Side-chain requirements of a nanobody interface with a YlxR domain

The site on this YlxR domain-containing protein, from an unclassified Chloroflexota bacterium, poses a problem of mixed chemistry. Its helices present tryptophan, valine and alanine beside acidic and basic side chains, with a lysine-bearing loop nearby. A binder has to cover the nonpolar surface while accommodating the charges around it. All structures and binding effects here are model predictions, and experiments might show something different.

Target sequence: MKHIPQRTCIACREVKPKRQLIRVVYSSATRIAEVDRSGRKPGRGAYLCSASSCWGKRLSKNRLEHVLRGRIGNENWADIVRSGAELTANVEERSLEVGDLE

Starting nanobody (VHH): EVQLQASGGGFVQPGGSLRLSCAASGAISNILLYGWFRQAPGKEREFVSAIEGSPSGKHYYADSVKGRFTISRDNSKNTVYLQMNSLRAEDTATYYCAWIKGTSSGTVDYYWGQGTQVTVSS

Backbone model:
């Protein structure tokens, strides 16, 4: 019998199936945090919903550093924020369409 | 509220060039990233290019546009540009600018502009 693993979103703290969350992985070897779209990259992981609020107002750099147990430099943070904007854009299609019309 | 306006889209033949502009209606402090994204019909929105707001000003490009597109910024005009050269049919999309502001609490706010249509067709 296969178990569907669940994880907690570090931003909104809701528990969801792991496959519905976006993993951010921290590698102690490179000291870099990055979005892990495969789910298989080695390192300590943090999980986030694809909602824009979970990559915006509910997530701080300090919160992510705490969960990953690693420091995230300013350029690394900017890259994570860029990835979040890309990943959440399609979930926010209704909001974007309204912005386009207004 | 500060608003972003994207402009400069149009029709162009393959191999042609366009320059997109994204202008803010007022000053916004603490911008972490100035970015461009695009979305073709029936496809997911994808990242195109970004400039960090930090003094380093590091530039990022999606692999599909490296060497063809150039992002730049004019602080005196509160404007970010995307120079698109050697355009291909697959660059056809609605292009959106997004500026990502850092807050005092260490989170981020997103400012999105309306899209501007780019169509590359012979």
């Amino acid at each position: 019998m296969k178990h569907i693993p669940q994880r907690t979103c570090i931003a909104c703290r809701e528990v969801k199936p792991k496959r519905q969350l976006i993993r951010v992985v921290y590698s102690s070897a490179t000291r870099i945090a990055e979005v892990d779209r495969s789910g298989r990259k080695p390192g300590r992981g943090a999980y986030l919903c694809s909602a824009s609020s979970c990559w915006g107002k509910r997530l701080s750099k300090n919160r992510l550093e705490h969960v990953l147990r690693g420091r995230i430099g300013n350029e690394n943070w900017a890259d994570i924020v860029r990835s979040g904007a890309e990943l959440t854009a399609n979930v926010e299609e209704r909001s974007l369409e309204v912005g386009d019309l207004e | 509220e500060v608003q972003l306006q994207a402009s400069g889209g149009g029709f162009v033949q393959p191999g042609g060039s366009l320059r997109l502009s994204c202008a803010a209606s007022g000053a916004i402090s603490n911008i972490l990233l100035y970015g461009w994204f695009r979305q073709a019909p029936g496809k997911e929105r994808e990242f195109v290019s970004a400039i960090e707001g930090s003094p380093s000003g590091k530039h990022y490009y999606a692999d599909s546009v490296k060497g063809r597109f150039t992002i730049s910024r004019d602080n005196s005009k509160n404007t970010v540009y995307l120079q698109m050269n050697s355009l291909r049919a697959e660059d056809t999309a609605t292009y959106y600018c997004a500026w990502i502001k850092g807050t005092s609490s260490g989170t981020v706010d997103y400012y999105w502009g309306q899209g501007t249509q780019v169509t590359v067709s012979s």

Residues are numbered sequentially along each chain, not by an antibody scheme. At the start, binder L33 in CDR1 rests on target A78, V81 and R82, framework F37 and F47 lie further along that helix, and CDR3 runs beside target W55 to K61. Every edit is made in the binder, and each design is compared with the baseline, the best design so far.

Design 1. K58→R in CDR2 leaves predicted binding about the same. The lysine only grazes target E75, whereas arginine packs against it, hydrogen-bonds to its backbone and forms salt bridges with E75 and D79. However, binder E52, already near target E75, now also approaches D79, and that repulsion may cancel the benefit. The edit is not kept.

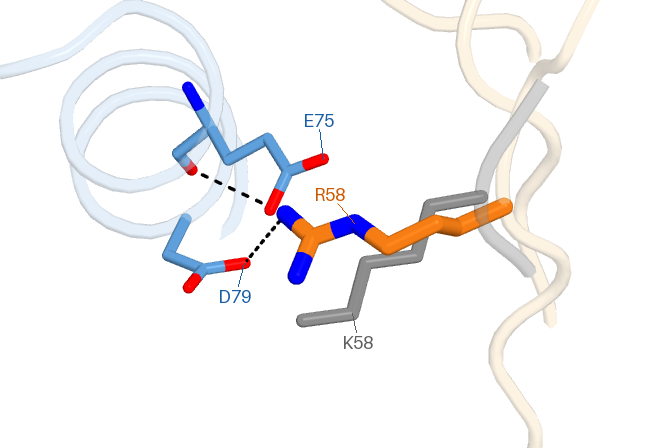
K58→R beside target E75 and D79, with the old side chain in gray, the new one in orange and target residues in blue. The close-ups each come from a single predicted structure, whose polar contacts are dashed; some don't hold up in repeat predictions, and the text doesn't count them.

Design 2. G102→N in CDR3 gives a predicted gain and becomes the baseline. Glycine has no steady target contact, and asparagine only brushes target W77. Elsewhere, binder L32 settles onto target W77, A78 and V81, while binder L33, Q39 and E52 lose contact with target V81, E93 and A78, respectively. The benefit is probably indirect, through better covering of the nonpolar patch by L32.

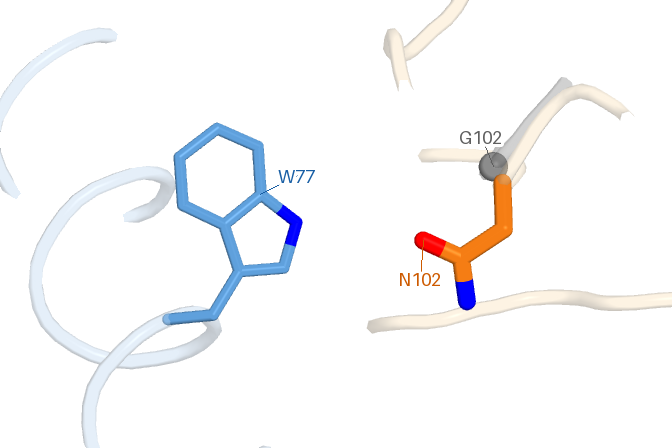
G102→N with target W77.

Design 3. L33→Y in CDR1 is predicted to bind far worse. Leucine packs against target A78 and R82, but with tyrosine the complex has no reliable placement. A large, rigid ring may not fit so close to the helix.

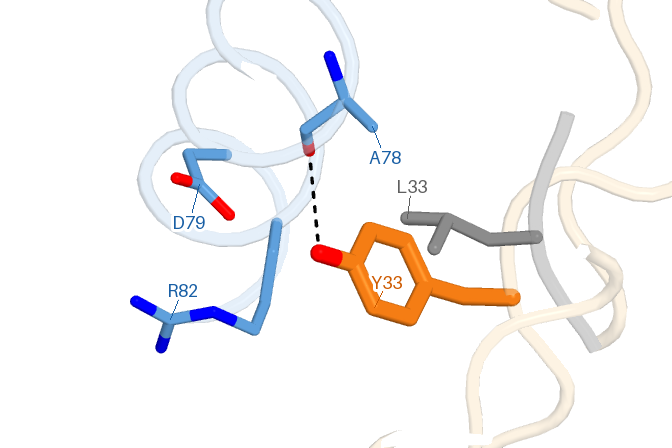
L33→Y with target A78, D79 and R82.

Design 4. S105→A in CDR3 makes no appreciable difference in silico and is not retained. Both side chains make only glancing contact with target S60, so the hydroxyl appears dispensable.

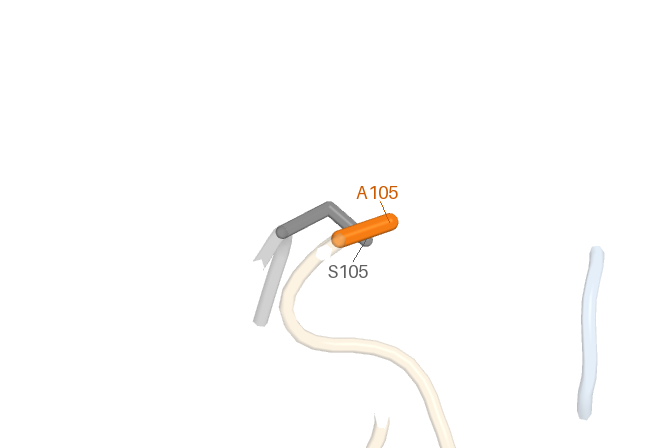
S105→A, with no target residue near enough to be drawn.

Design 5. L32→V/G106→S/V108→I, spanning CDR1 and CDR3, underperforms the baseline in silico. V32 still covers target W77, A78 and V81, and S106 keeps the backbone hydrogen bond to target K61. I108 retains valine's packing on target G56, W77 and V81 and adds backbone bonds to G56 and K57. The binder shifts, trading contacts along the helix, and the loss cannot be assigned to any one edit.

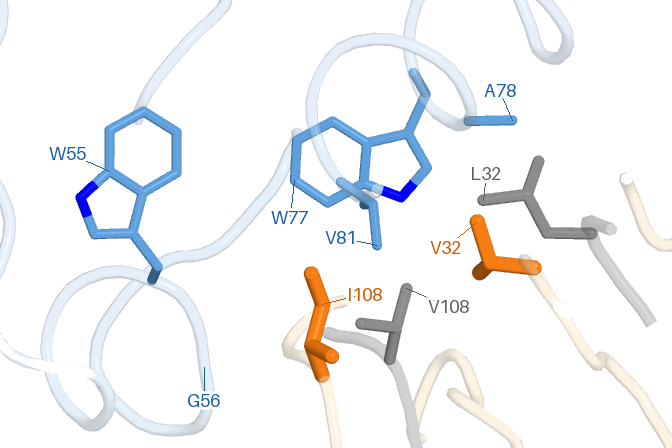
V108→I and L32→V among target W55, G56, W77, A78 and V81.

Design 6. With I100→Y in CDR3, predicted binding is essentially unchanged. Isoleucine touches target V81, and the longer tyrosine also reaches A85. As the binder shifts, its F37 exchanges target E86 for A89 and its R45 leaves A89, so the new packing may simply replace old. I100 stays.

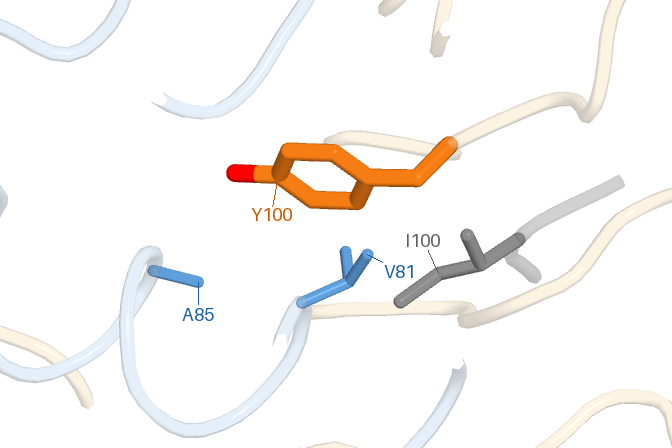
I100→Y with target V81 and A85.

Design 7. G106→S, this time alone, produces a predicted loss. Serine preserves the backbone bond to target K61, packs on that residue and hydrogen-bonds to target N62. These added contacts do not explain the result. The loop may need a backbone conformation that suits glycine, which could also contribute to the loss in design 5.

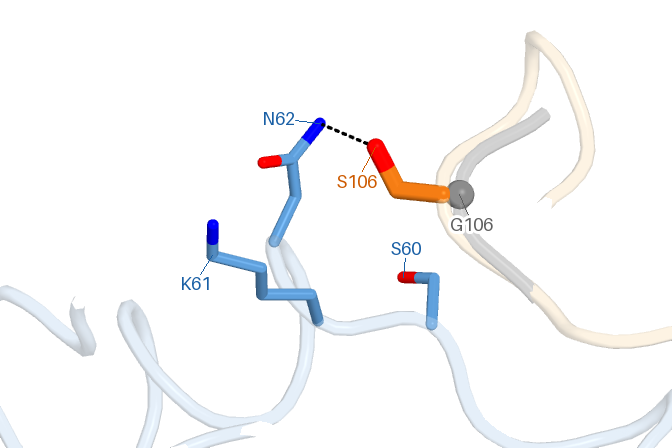
G106→S with target S60, K61 and N62.

Design 8. T107→E in CDR3 is predicted to destabilize the complex. Threonine nestles against target K57, L59 and S60, while glutamate scarcely reaches them and makes no salt bridge with the lysine. The binder moves, and its F47 and Y110 lose hydrogen bonds to target E86 and W55, respectively. A compact, branched side chain seems to suit this loop better than a long, charged one.

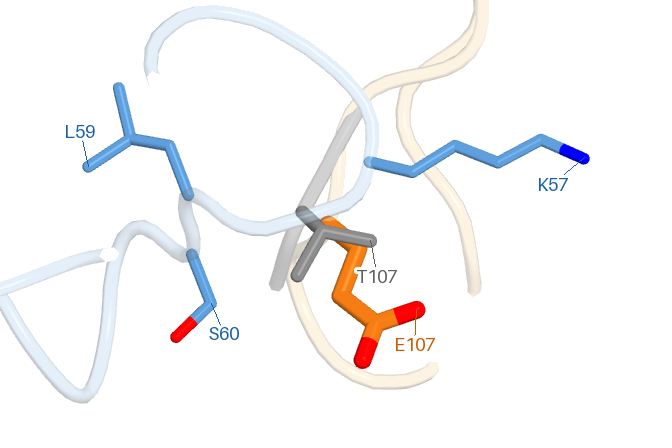
T107→E with target K57, L59 and S60, the old binder laid onto the new pose.

Design 9. L32→I/L33→S/V108→Y causes a large predicted loss. No dependable binding arrangement remains. In the baseline, these residues together cover target G56, W77, A78, V81 and R82. Serine offers less nonpolar surface and tyrosine demands more room, but their effects cannot be separated from each other or from that of isoleucine.

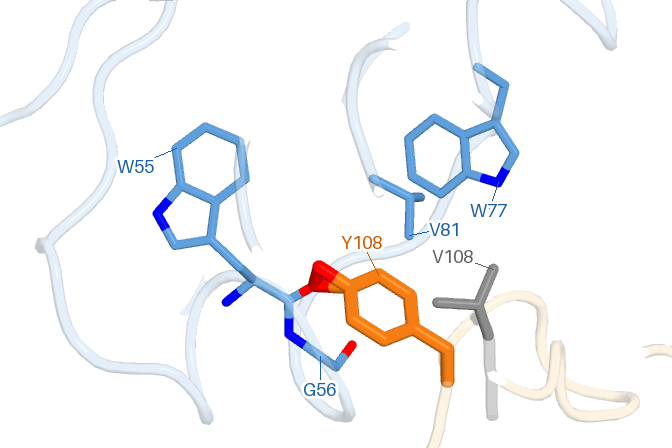
V108→Y with target W55, G56, W77 and V81.

Design 10. L32→F/L33→Y/Y110→H is predicted to bind much worse. The edits replace both CDR1 leucines and the CDR3 tyrosine that packs on target A85 and bonds to the backbone of W55. The position of the binder becomes uncertain. Since L33→Y does this by itself, little can be concluded about the other edits.

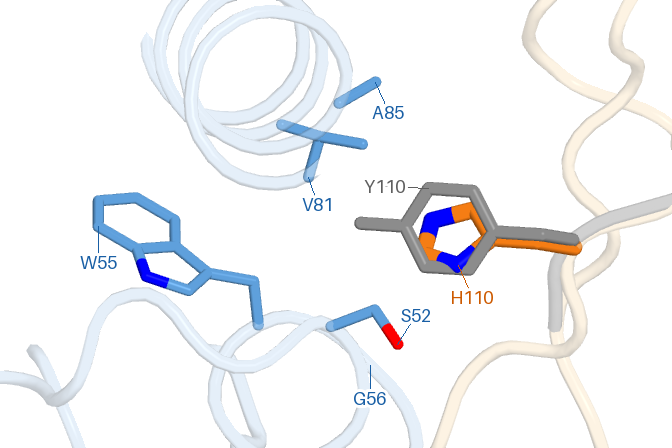
Y110→H with target W55, G56, V81 and A85, the variant laid onto the earlier design's pose.

Design 11. L32→D strongly underperforms in silico. Leucine lies on target W77, A78 and V81, whereas the aspartate variant finds no convincing pose. Burying a carboxylate there would probably cost its hydration without supplying a compensating partner.

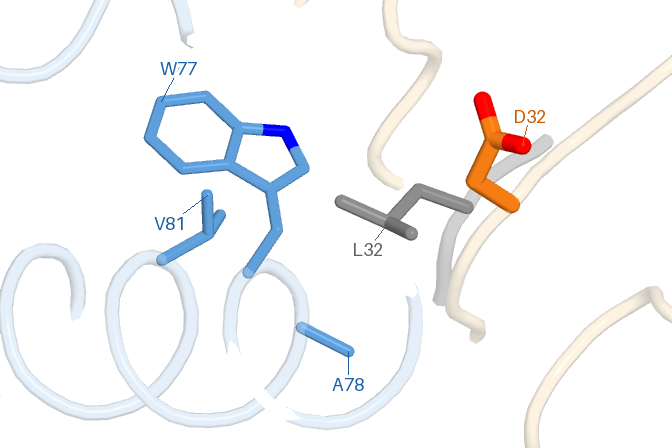
L32→D with target W77, A78 and V81, the variant laid onto the earlier design's pose.

Design 12. E52→Q in CDR2 yields a large predicted gain and becomes the baseline. Glutamate places a negative charge near target E75. Glutamine, similar in size but neutral and able to donate hydrogen bonds, bonds to target D79 and the E75 backbone and packs on E75 and A78. The binder shifts, giving up some framework contacts, while its K58 forms a salt bridge and its Y60 a hydrogen bond with target D79. Relieving the repulsion likely lets this whole region engage the acidic patch.

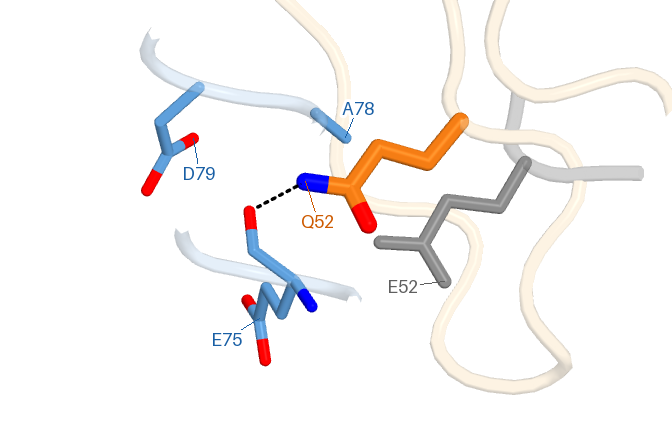
E52→Q with target E75, A78 and D79.

Design 13. Q52→S/N102→G/G106→N is predicted to destabilize the complex severely. Serine makes none of glutamine's contacts, and glycine forfeits the hydrogen bond that N102 now makes with target W77. N106 keeps the backbone bond to target K61 and adds a bond to N62, but both CDR1 leucines lose target V81. Each edit could contribute, consistent with designs 2, 7 and 12.

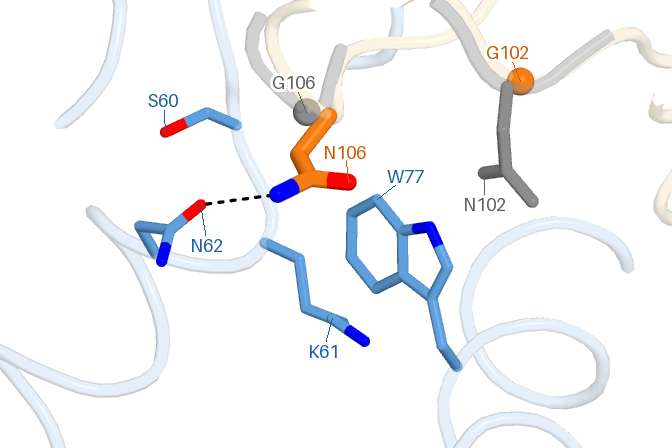
G106→N and N102→G with target S60, K61, N62 and W77.

Design 14. I28→T/G53→A/Y110→F outperforms the baseline in silico and replaces it. Positions 28 (CDR1) and 53 (CDR2) have no steady target contact before or after. Y110 no longer bonds to target W55 in the baseline, and phenylalanine keeps its packing on A85 without the hydroxyl. Binder K58 gains packing on target D79, while binder I100 leaves target V81. These modest changes do not clearly account for the gain, which belongs to the edits as a group.

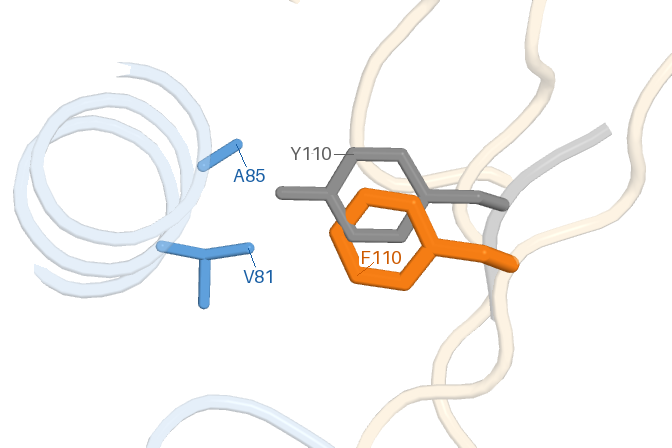
Y110→F with target V81 and A85.

Design 15. S56→D/N102→W/D109→L brings a large predicted loss. In CDR2, serine hydrogen-bonds to target E75, whereas aspartate makes no steady contact and is plausibly repelled. W102 trades the bond to target W77 for packing on K61 and N74, and position 109 only skims target K57 either way. Binder Q52 and K58 also lose contacts at the acidic patch, which suggests a charge conflict, although no edit is isolated.

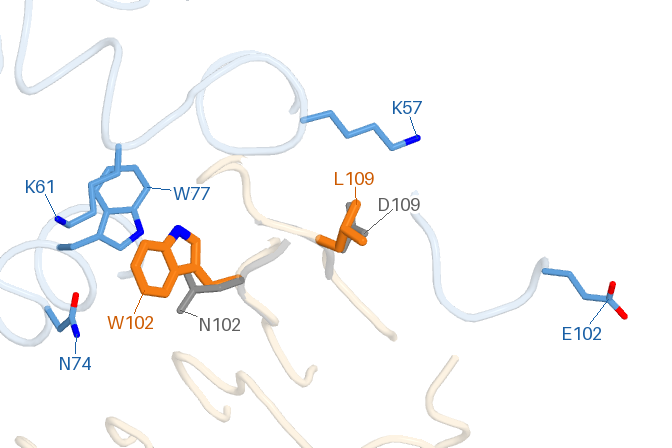
N102→W and D109→L with target K57, K61, N74 and W77.

Design 16. Y111→P at the end of CDR3 is predicted to bind worse. Neither residue steadily contacts the target, and binder V108 even gains a backbone bond to target G56, so contacts leave the loss unexplained. Proline may distort the base of the loop.

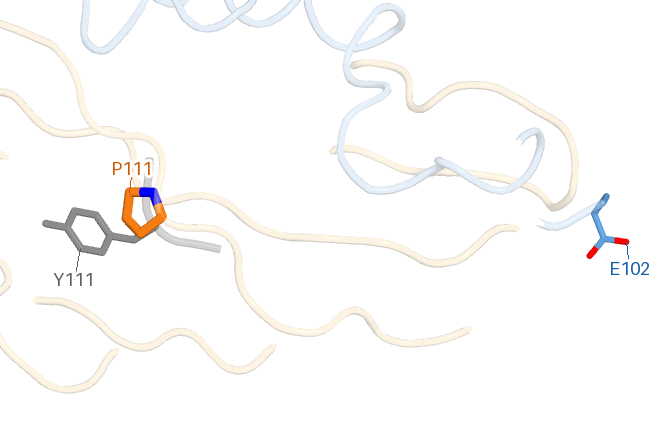
Y111→P with target E102.

Design 17. For L33→Q, the result is a predicted loss. Glutamine keeps leucine's packing on target A78 and R82 and hydrogen-bonds to D79 and R82, but gives up V81. Neighboring binder L32 also leaves target W77 and V81 and touches N74. The polar bonds apparently do not repay the lost nonpolar packing.

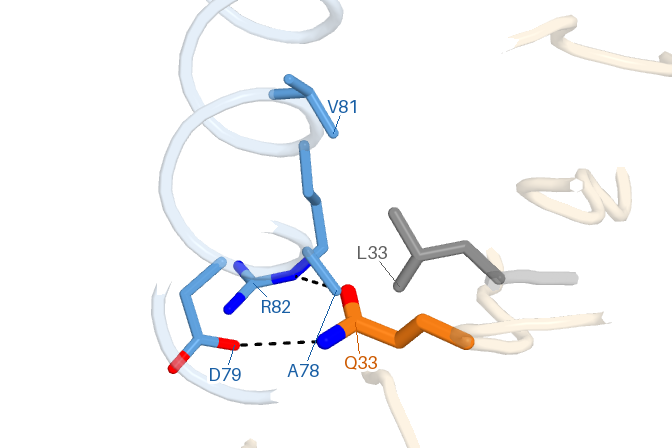
L33→Q with target A78, D79, V81 and R82.

The best design overall is design 14, which carries I28→T/E52→Q/G53→A/G102→N/Y110→F. It is predicted to bind far better than the starting nanobody, with a confidently modelled interface.

Final sequence: EVQLQASGGGFVQPGGSLRLSCAASGATSNILLYGWFRQAPGKEREFVSAIQASPSGKHYYADSVKGRFTISRDNSKNTVYLQMNSLRAEDTATYYCAWIKNTSSGTVDFYWGQGTQVTVSS

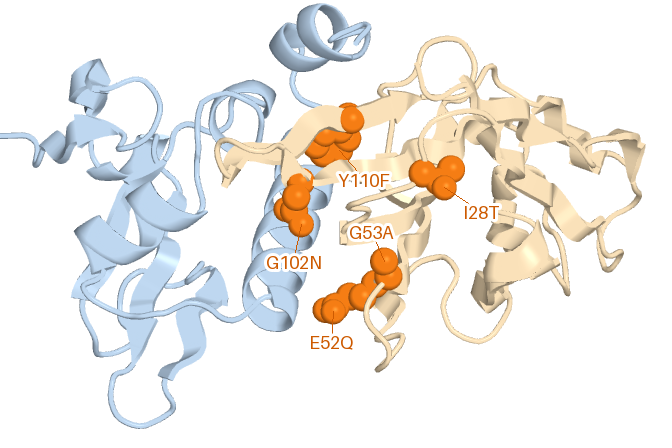
The final complex, with the target in pale blue, the binder in pale orange and side chains that differ from the start as orange spheres.

The predictions favor medium-sized aliphatic side chains over target W77, A78 and V81, supplied by binder L32 and L33 with V108 alongside. Charge at 32 and a bulky or polar residue at 33 are disfavored. Further along the helix, binder F37, F47 and F110 provide aromatic packing on the stretch from target R82 to A89.

At target E75 and D79, the predictions favor hydrogen-bond donors and no opposing acid. Binder Q52 is the clearest case, supported by S54, S56, Y60 and the positive K58. An acid is best avoided at 52, and probably at 56.

In CDR3, the favored residues are asparagine at 102 beside target W77, glycine at 106 for the backbone pairing with K61, and compact threonine at 107 against K57, L59 and S60. Glutamate at 107 and proline at 111 are disfavored. Extra polar contacts alone do not ensure a predicted gain, particularly when they come at the expense of nonpolar packing.